# Side-chain replacements in a minibinder against a P/Homo B domain

The target is the P/Homo B domain of the dibasic-processing endoprotease from Schizosaccharomyces pombe.

Target sequence: VNPQTWLIAPEINVNKSFGSVNNETITEMVSEFTVTKDMIEKSNFKRLEHVTVRVCIPFNRRGALEILLESPSGIRSILASERPYDENSKGFLDWTFMTVQHWAEPPEGVWKLLVNDRSGGKHEGTFENWQLALWGESEN

Starting binder sequence: SEEEEDAILFLARFLLQYFNQNREEVTEEELRKIVRRLAPSFSEADIKRFLEVFENLVRQIRRAYGKSFSARIVREGGKLRLVFDN

Computed backbone of the complex, before any changes:
């Protein structure tokens, strides 16, 4: 039986808006969080198995949002792809994604969340906040 | 064995990723059918272990994130069902 543990990072407040403001159109955003060695040690973390990402991104065309997670190794997983049939007008409100695509990757280092409006600026909303959690096997 | 446990852990996380991404409800019977198809070498004991791991995984994430992780486990007649909040 493999013992399990997790590491829940602090919430990152971004509060940046998409759309056309002062003749400028904002469609791509990146936010980072660094997982330190101390955090890994405190969690008794041995092997990364899956990652969860909670977001709050009010947006008036949910299916236009693409959300990617980039690990410290530079590997990107797709948390949300563009979905043309998803016409929801409220966005990802307090929504948790998960991915196994970073299984066994070294967890220490910079994690990046990329949030992209793939409509070409036809829609608007706000990347309010996000929160990373790492889940996996513990040392004991 | 350790190899069987790793396979069970991976499959449970992979299937939860799939259902969570699509907000797709699934019953215990449907899960058993899917697991038998994806991992035909799993014994009945392996499938029972998978269901335990799957349920514990959902409950652990839900405990950590609360309502923001909309997946949750309910039981109907002692059978597990994965459901989602709206």
């Amino acid at each position: 039986v493999n013992p399990q543990t997790w590491l829940i990072a602090p919430e990152i407040n971004v509060n940046k808006s998409f759309g056309s403001v002062n003749n400028e159109t904002i469609t791509e955003m990146v936010s980072e969080f660094t997982v330190t060695k101390d955090m890994i040690e405190k969690s008794n973390f041995k092997r990364l198995e899956h990652v969860t990402v909670r977001v709050c991104i009010p947006f008036n065309r949910r299916g236009a949002l693409e959300i990617l997670l980039e690990s410290p190794s530079g590997i990107r997983s797709i948390l949300a792809s563009e979905r043309p049939y998803d016409e929801n007008s409220k966005g990802f409100l307090d929504w948790t994604f998960m991915t196994v695509q970073h299984w066994a990757e070294p967890p220490e280092g910079v994690w990046k969340l990329l949030v992209n409006d793939r409509s070409g600026g036809k829609h608007e909303g706000t990347f309010e906040n996000w929160q990373l959690a790492l889940w996996g096997e513990s040392e004991n | 064995s350790e190899e069987e446990e790793d396979a069970i852990l991976f499959l449970a996380r992979f299937l939860l990723q799939y259902f969570n991404q699509n907000r797709e409800e699934v019953t215990e019977e449907e899960l058993r059918k899917i697991v038998r198809r994806l991992a035909p070498s799993f014994s009945e004991a392996d499938i029972k272990r998978f269901l335990e791991v799957f349920e514990n995984l959902v409950r652990q994430i839900r405990r950590a994130y609360g309502k923001s992780f909309s997946a949750r486990i309910v039981r109907e007649g002692g059978k597990l069902r994965l459901v989602f909040d709206n």

All structures and binding effects described here are computed predictions, not measurements.

## Trial 1: R23W and L57N

The predicted effect of R23W and L57N on binding is neutral. In a binder loop, Trp23 keeps the arginine's contact with target Trp95 and also reaches target Arg62. On binder helix 3, Asn57 hydrogen-bonds to target His50, which leucine only grazed. Some packing elsewhere is lost, and neither replacement is kept.

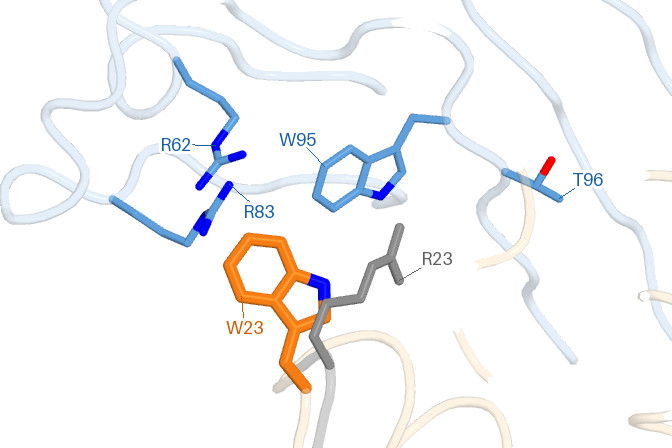
R23W near target Arg62 and Trp95, with the old side chain gray, the new one orange and target residues blue. Dashes in these pictures mark polar contacts in a single prediction; the text counts only contacts that most of the models share.

## Trial 2: F10R and R13A

In the presence of F10R and R13A, predicted binding appears enhanced. On binder helix 1, Arg10 still touches target Trp103 but loses the phenylalanine's contact with Val100 and approaches the like-charged Arg47. Ala13 retains only the Trp103 contact, giving up a salt bridge to target Glu49 and hydrogen bonds to Gln4 and His50. These contacts do not explain the gain, and neither replacement can be credited alone. Both enter the parent sequence, the best design so far.

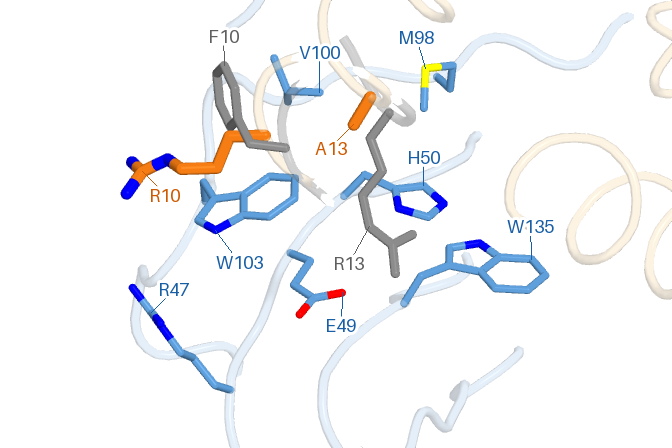
F10R and R13A with target Arg47, Glu49, His50, Val100 and Trp103.

## Trial 3: L9R

For L9R, the computed effect is favorable for binding. Leu9, on binder helix 1, rested against target Trp103, whereas Arg9 lies against target Gln4 and forms salt bridges with Glu49 and Glu137. A long, positive side chain probably suits this acidic patch better than a hydrocarbon does. L9R is carried forward.

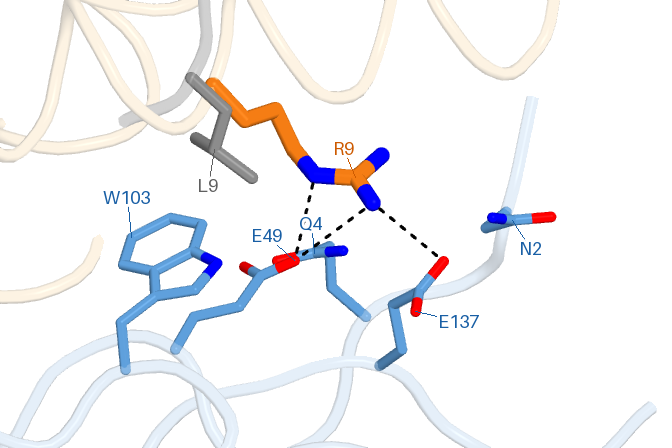
L9R with target Gln4, Glu49, Trp103 and Glu137.

## Trial 4: R9A and Y65E

The variant with R9A and Y65E is assessed, and the change is predicted to be inconsequential. Binder Ala9 loses the arginine's salt bridges. On binder helix 3, Glu65 preserves the tyrosine's hydrogen bond to target Thr52, adds one to Thr96 and pairs with Arg54. The new charge pair may offset those lost, although neither replacement is tested alone. The parent sequence stands.

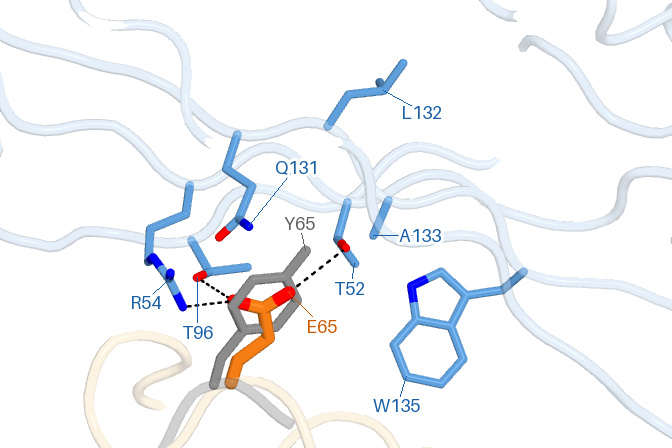
Y65E with target Thr52, Arg54 and Thr96.

## Trial 5: N20L and Y65F

Computationally, the binder carrying N20L and Y65F binds comparably to the parent sequence. Leu20, on binder helix 1, packs against target Met98, which asparagine scarcely reached. Binder Phe65 lacks the hydroxyl that bonded to target Thr52 but gains nonpolar contact with Ala133 and Trp135. The exchange seems to balance out, and neither replacement is retained.

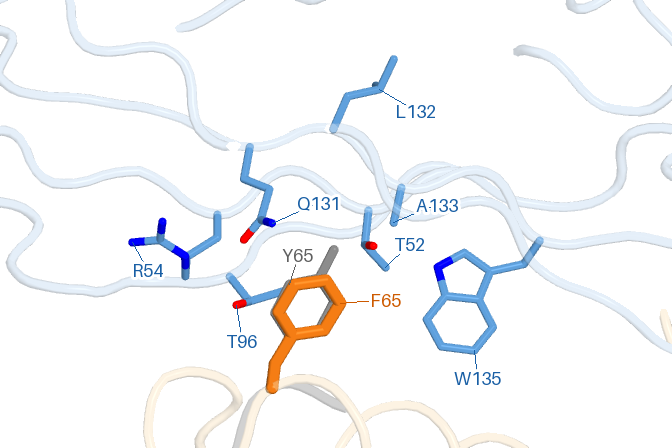
Y65F with target Thr52, Ala133 and Trp135.

## Trial 6: E5L and S68Y

The modelled effect of E5L and S68Y on binding is slightly detrimental. Leu5, on binder helix 1, makes fuller contact with target Val1 than glutamate did. In the binder loop after helix 3, Tyr68 keeps the backbone pairing with target Thr96 but loses the serine's side-chain hydrogen bond to it, along with contact with Trp95. A small hydroxyl-bearing residue may fit better beside this strand. Both replacements are dropped.

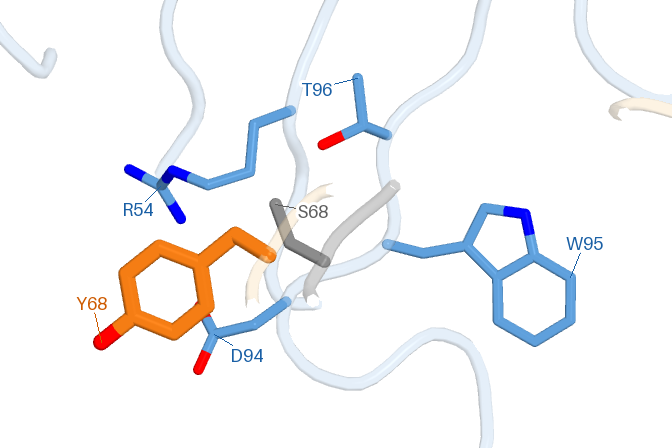
S68Y with target Arg54, Asp94, Trp95 and Thr96.

## Trial 7: R9A and F69H

With R9A and F69H present, predicted binding appears greatly diminished. Binder Ala9 touches target Trp103 but cannot pair with Glu49 or Glu137. Binder loop residue His69 stays against target Thr96, as phenylalanine did, and adds a hydrogen bond. Since R9A is tolerated alongside Y65E, the cost here may reflect uncompensated loss of salt bridges, a more polar ring at position 69, or both. The parent sequence is unchanged.

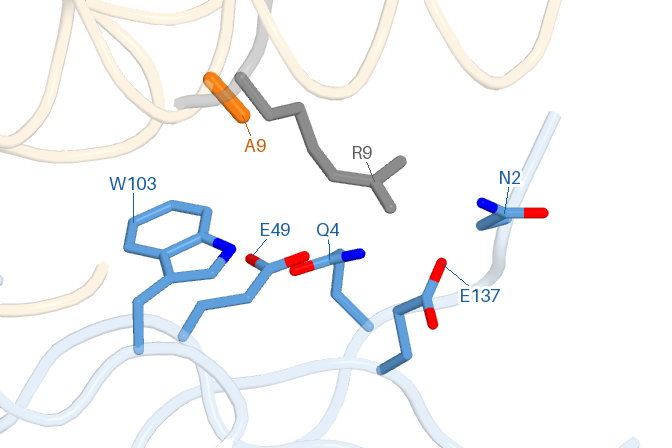
R9A with target Glu49, Trp103 and Glu137.

## Trial 8: D6R and I61T

For D6R with I61T, the predicted effect is unfavorable for binding. On binder helix 1, Asp6 formed a salt bridge with target Arg47. Arg6 pairs with target Glu137 instead, but sits near the positive Lys46 and Arg47. On binder helix 3, Thr61 touches target Trp135 in place of the isoleucine's contact with Thr52. This trial alone cannot apportion the loss, and neither replacement is kept.

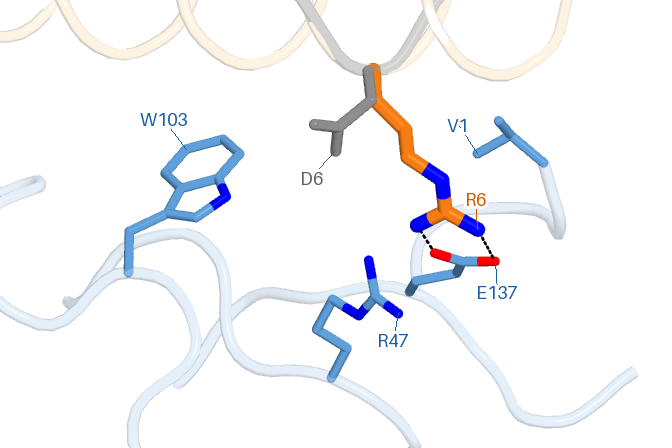
D6R with target Val1, Arg47 and Glu137.

## Trial 9: R9Y and F69S

The computed verdict on R9Y with F69S is strongly detrimental. Binder Tyr9 lies against target Glu49, His50 and Trp103 and hydrogen-bonds to His50, but lacks the charge for salt bridges. Binder Ser69 gives up the phenylalanine's packing against target Thr96. The whole binder shifts, and its Asp6 separates from target Arg47, perhaps because both ends of the interface are disturbed together. The variant is set aside.

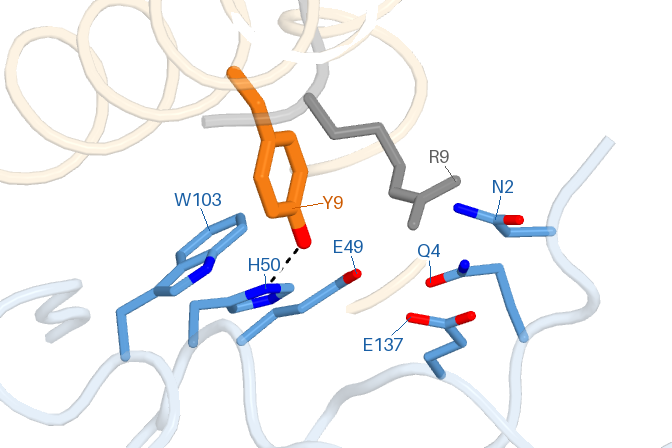
R9Y with target Glu49, His50, Trp103 and Glu137.

## Trial 10: I61T

Computationally, the binder carrying I61T alone binds less favorably than the parent sequence. Binder Ile61 packed against target Thr52, while the smaller, more polar threonine only skims His50, Thr52 and Trp135. This strand surface seems to prefer more hydrophobic bulk. I61T could therefore account for the loss in trial 8 without any help from D6R. Isoleucine stays.

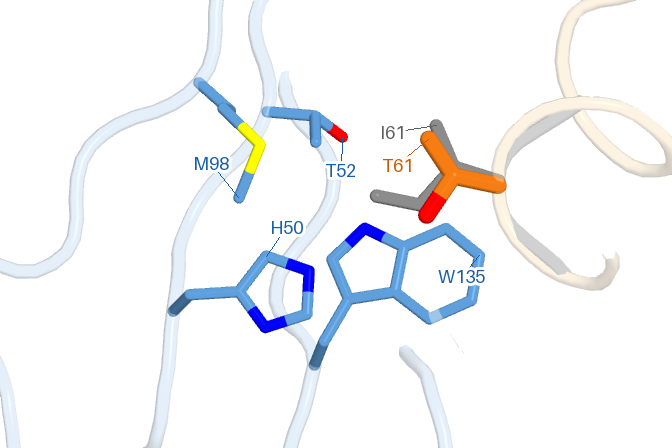
I61T with target His50, Thr52 and Trp135.

## Trial 11: A13F and Q17F

The predicted effect of A13F and Q17F on binding is strongly detrimental. On binder helix 1, Phe13 adds contact with target Glu49. Phe17 spreads across target Met98 to Gln101 but cannot make the glutamine's hydrogen bond to the Val100 backbone. Binder Leu16, Leu57 and Ile61 also lose packing, which suggests that the added bulk disturbs how the helices sit. Neither replacement is adopted.

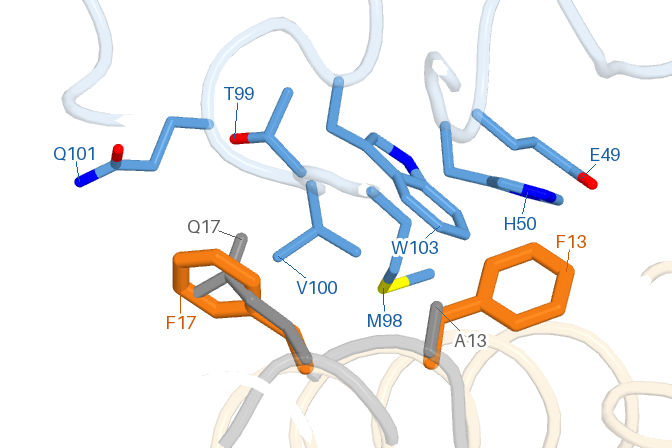
A13F and Q17F with target Glu49, Met98, Val100 and Trp103.

## Trial 12: R9K and R10I

In the presence of R9K and R10I, modelled binding appears diminished. Binder Lys9 keeps the salt bridges to target Glu49 and Glu137, while its packing moves from Gln4 to Trp103. Binder Ile10 still touches target Trp103 and removes a like charge near Arg47. The contacts offer no clear reason for the decline. Both arginines remain.

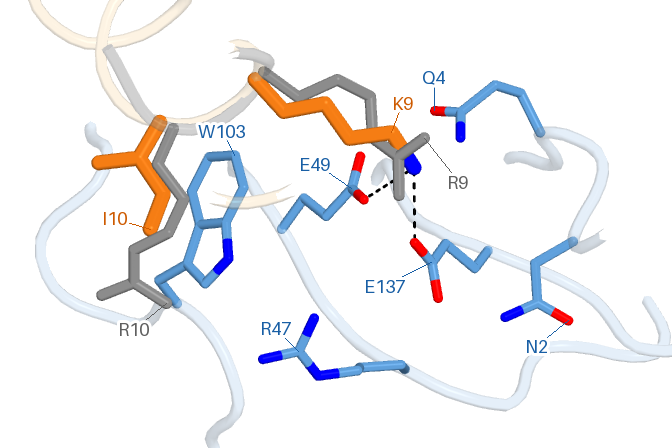
R9K and R10I with target Arg47, Glu49, Trp103 and Glu137.

## Trial 13: D6Y and Y65F

For D6Y with Y65F, the computed effect is favorable for binding. Binder Tyr6 gives up the salt bridge to target Arg47, but packs against Arg47 and Trp103, hydrogen-bonds to Trp103 and removes a negative charge near Glu49. Binder Phe65 loses the hydrogen bond to target Thr52, gains a backbone hydrogen bond to Arg54 and extends to Gln131, Ala133 and Trp135. Y65F is neutral when paired with N20L, which hints at a role for Tyr6 without isolating it. Both replacements join the parent sequence.

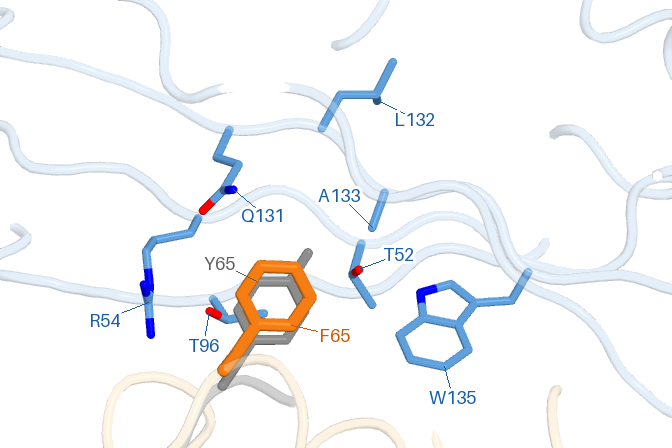
Y65F with target Arg54, Thr96, Gln131, Ala133 and Trp135.

## Trial 14: F65I

The F65I variant is assessed, and the replacement is predicted to be inconsequential. Binder Ile65 keeps contact with target Thr96 and Trp135 and picks up Ile8, while leaving Arg54, Gln131 and Ala133. An aromatic ring thus seems unnecessary at this position. With no gain, Phe65 stays.

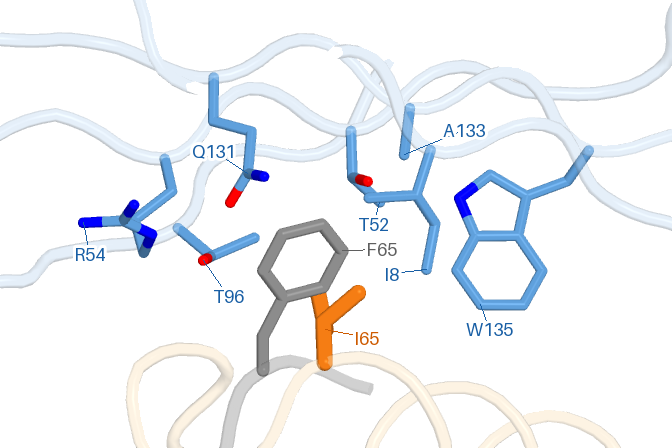
F65I with target Ile8, Thr96 and Trp135.

## Trial 15: F14Y and Q60L

Computationally, the binder carrying F14Y and Q60L binds about as well as the parent sequence. On binder helix 1, either ring at position 14 only brushes target Val100. On binder helix 3, Leu60 settles against target Trp6, which glutamine hardly touched. Both positions are probably peripheral, and neither replacement is carried forward.

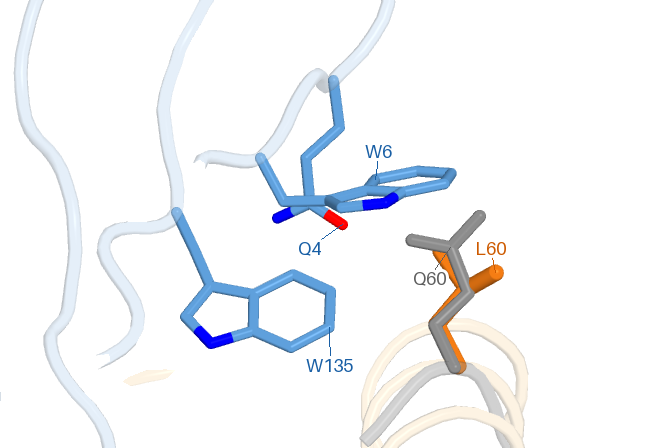
Q60L with target Gln4, Trp6 and Trp135.

## Trial 16: R9H and S68L

The modelled effect of R9H and S68L on binding is strongly detrimental. Binder His9, shorter than arginine and mostly uncharged, makes a hydrogen bond to target Glu49 in place of a salt bridge and no longer reaches Val1 or Asn2. Binder Leu68 loses the serine's side-chain hydrogen bonds to target Arg54 and Thr96, as well as the backbone-to-backbone pairing with Thr96. Either replacement could contribute, and neither is kept.

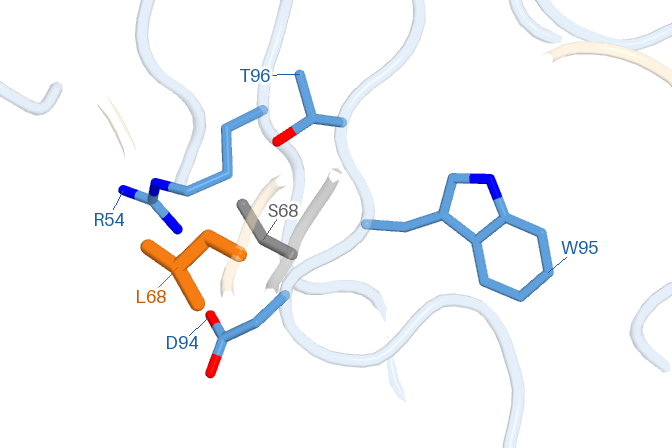
S68L with target Arg54, Asp94, Trp95 and Thr96.

## The design with D6Y, L9R, F10R, R13A and Y65F

The best design in the series is that of trial 13. It is predicted to bind far better than the starting binder, and its interface is modelled with confidence.

Final sequence: SEEEEYAIRRLAAFLLQYFNQNREEVTEEELRKIVRRLAPSFSEADIKRFLEVFENLVRQIRRAFGKSFSARIVREGGKLRLVFDN

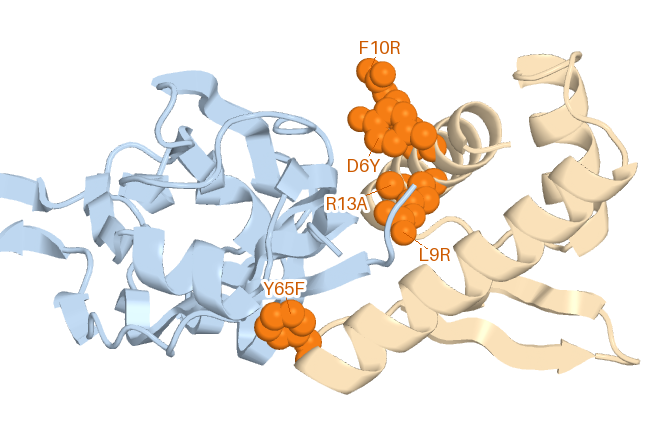
The final complex, with the target pale blue, the binder pale orange and the side chains that differ from the start as orange spheres.

## What this target wants from a binder

On binder helix 1, the predictions favor arginine at position 9, within reach of target Glu49. They also favor Tyr6, Arg10 and a small Ala13 around target Trp103, although each of these was introduced as part of a pair. Binder Leu16 covers target Met98, and Gln17 supplies a hydrogen bond to the target's Val100 backbone.

On binder helix 3, the predictions favor a hydrophobic isoleucine at position 61, against target Thr52 and Trp135. Position 65 is more permissive, with phenylalanine and isoleucine faring alike. In the following binder loop, the favored arrangement is a small, hydrogen-bonding Ser68 and a nonpolar Phe69 against target Thr96.

The predictions argue directly against threonine at binder position 61. From paired replacements, they also discourage placing large rings at both 13 and 17, enlarging residue 68, and giving up Arg9 while altering residue 10, 68 or 69. Extra contacts at the margins, such as at binder positions 23 and 60, bring no predicted gain in the combinations tried.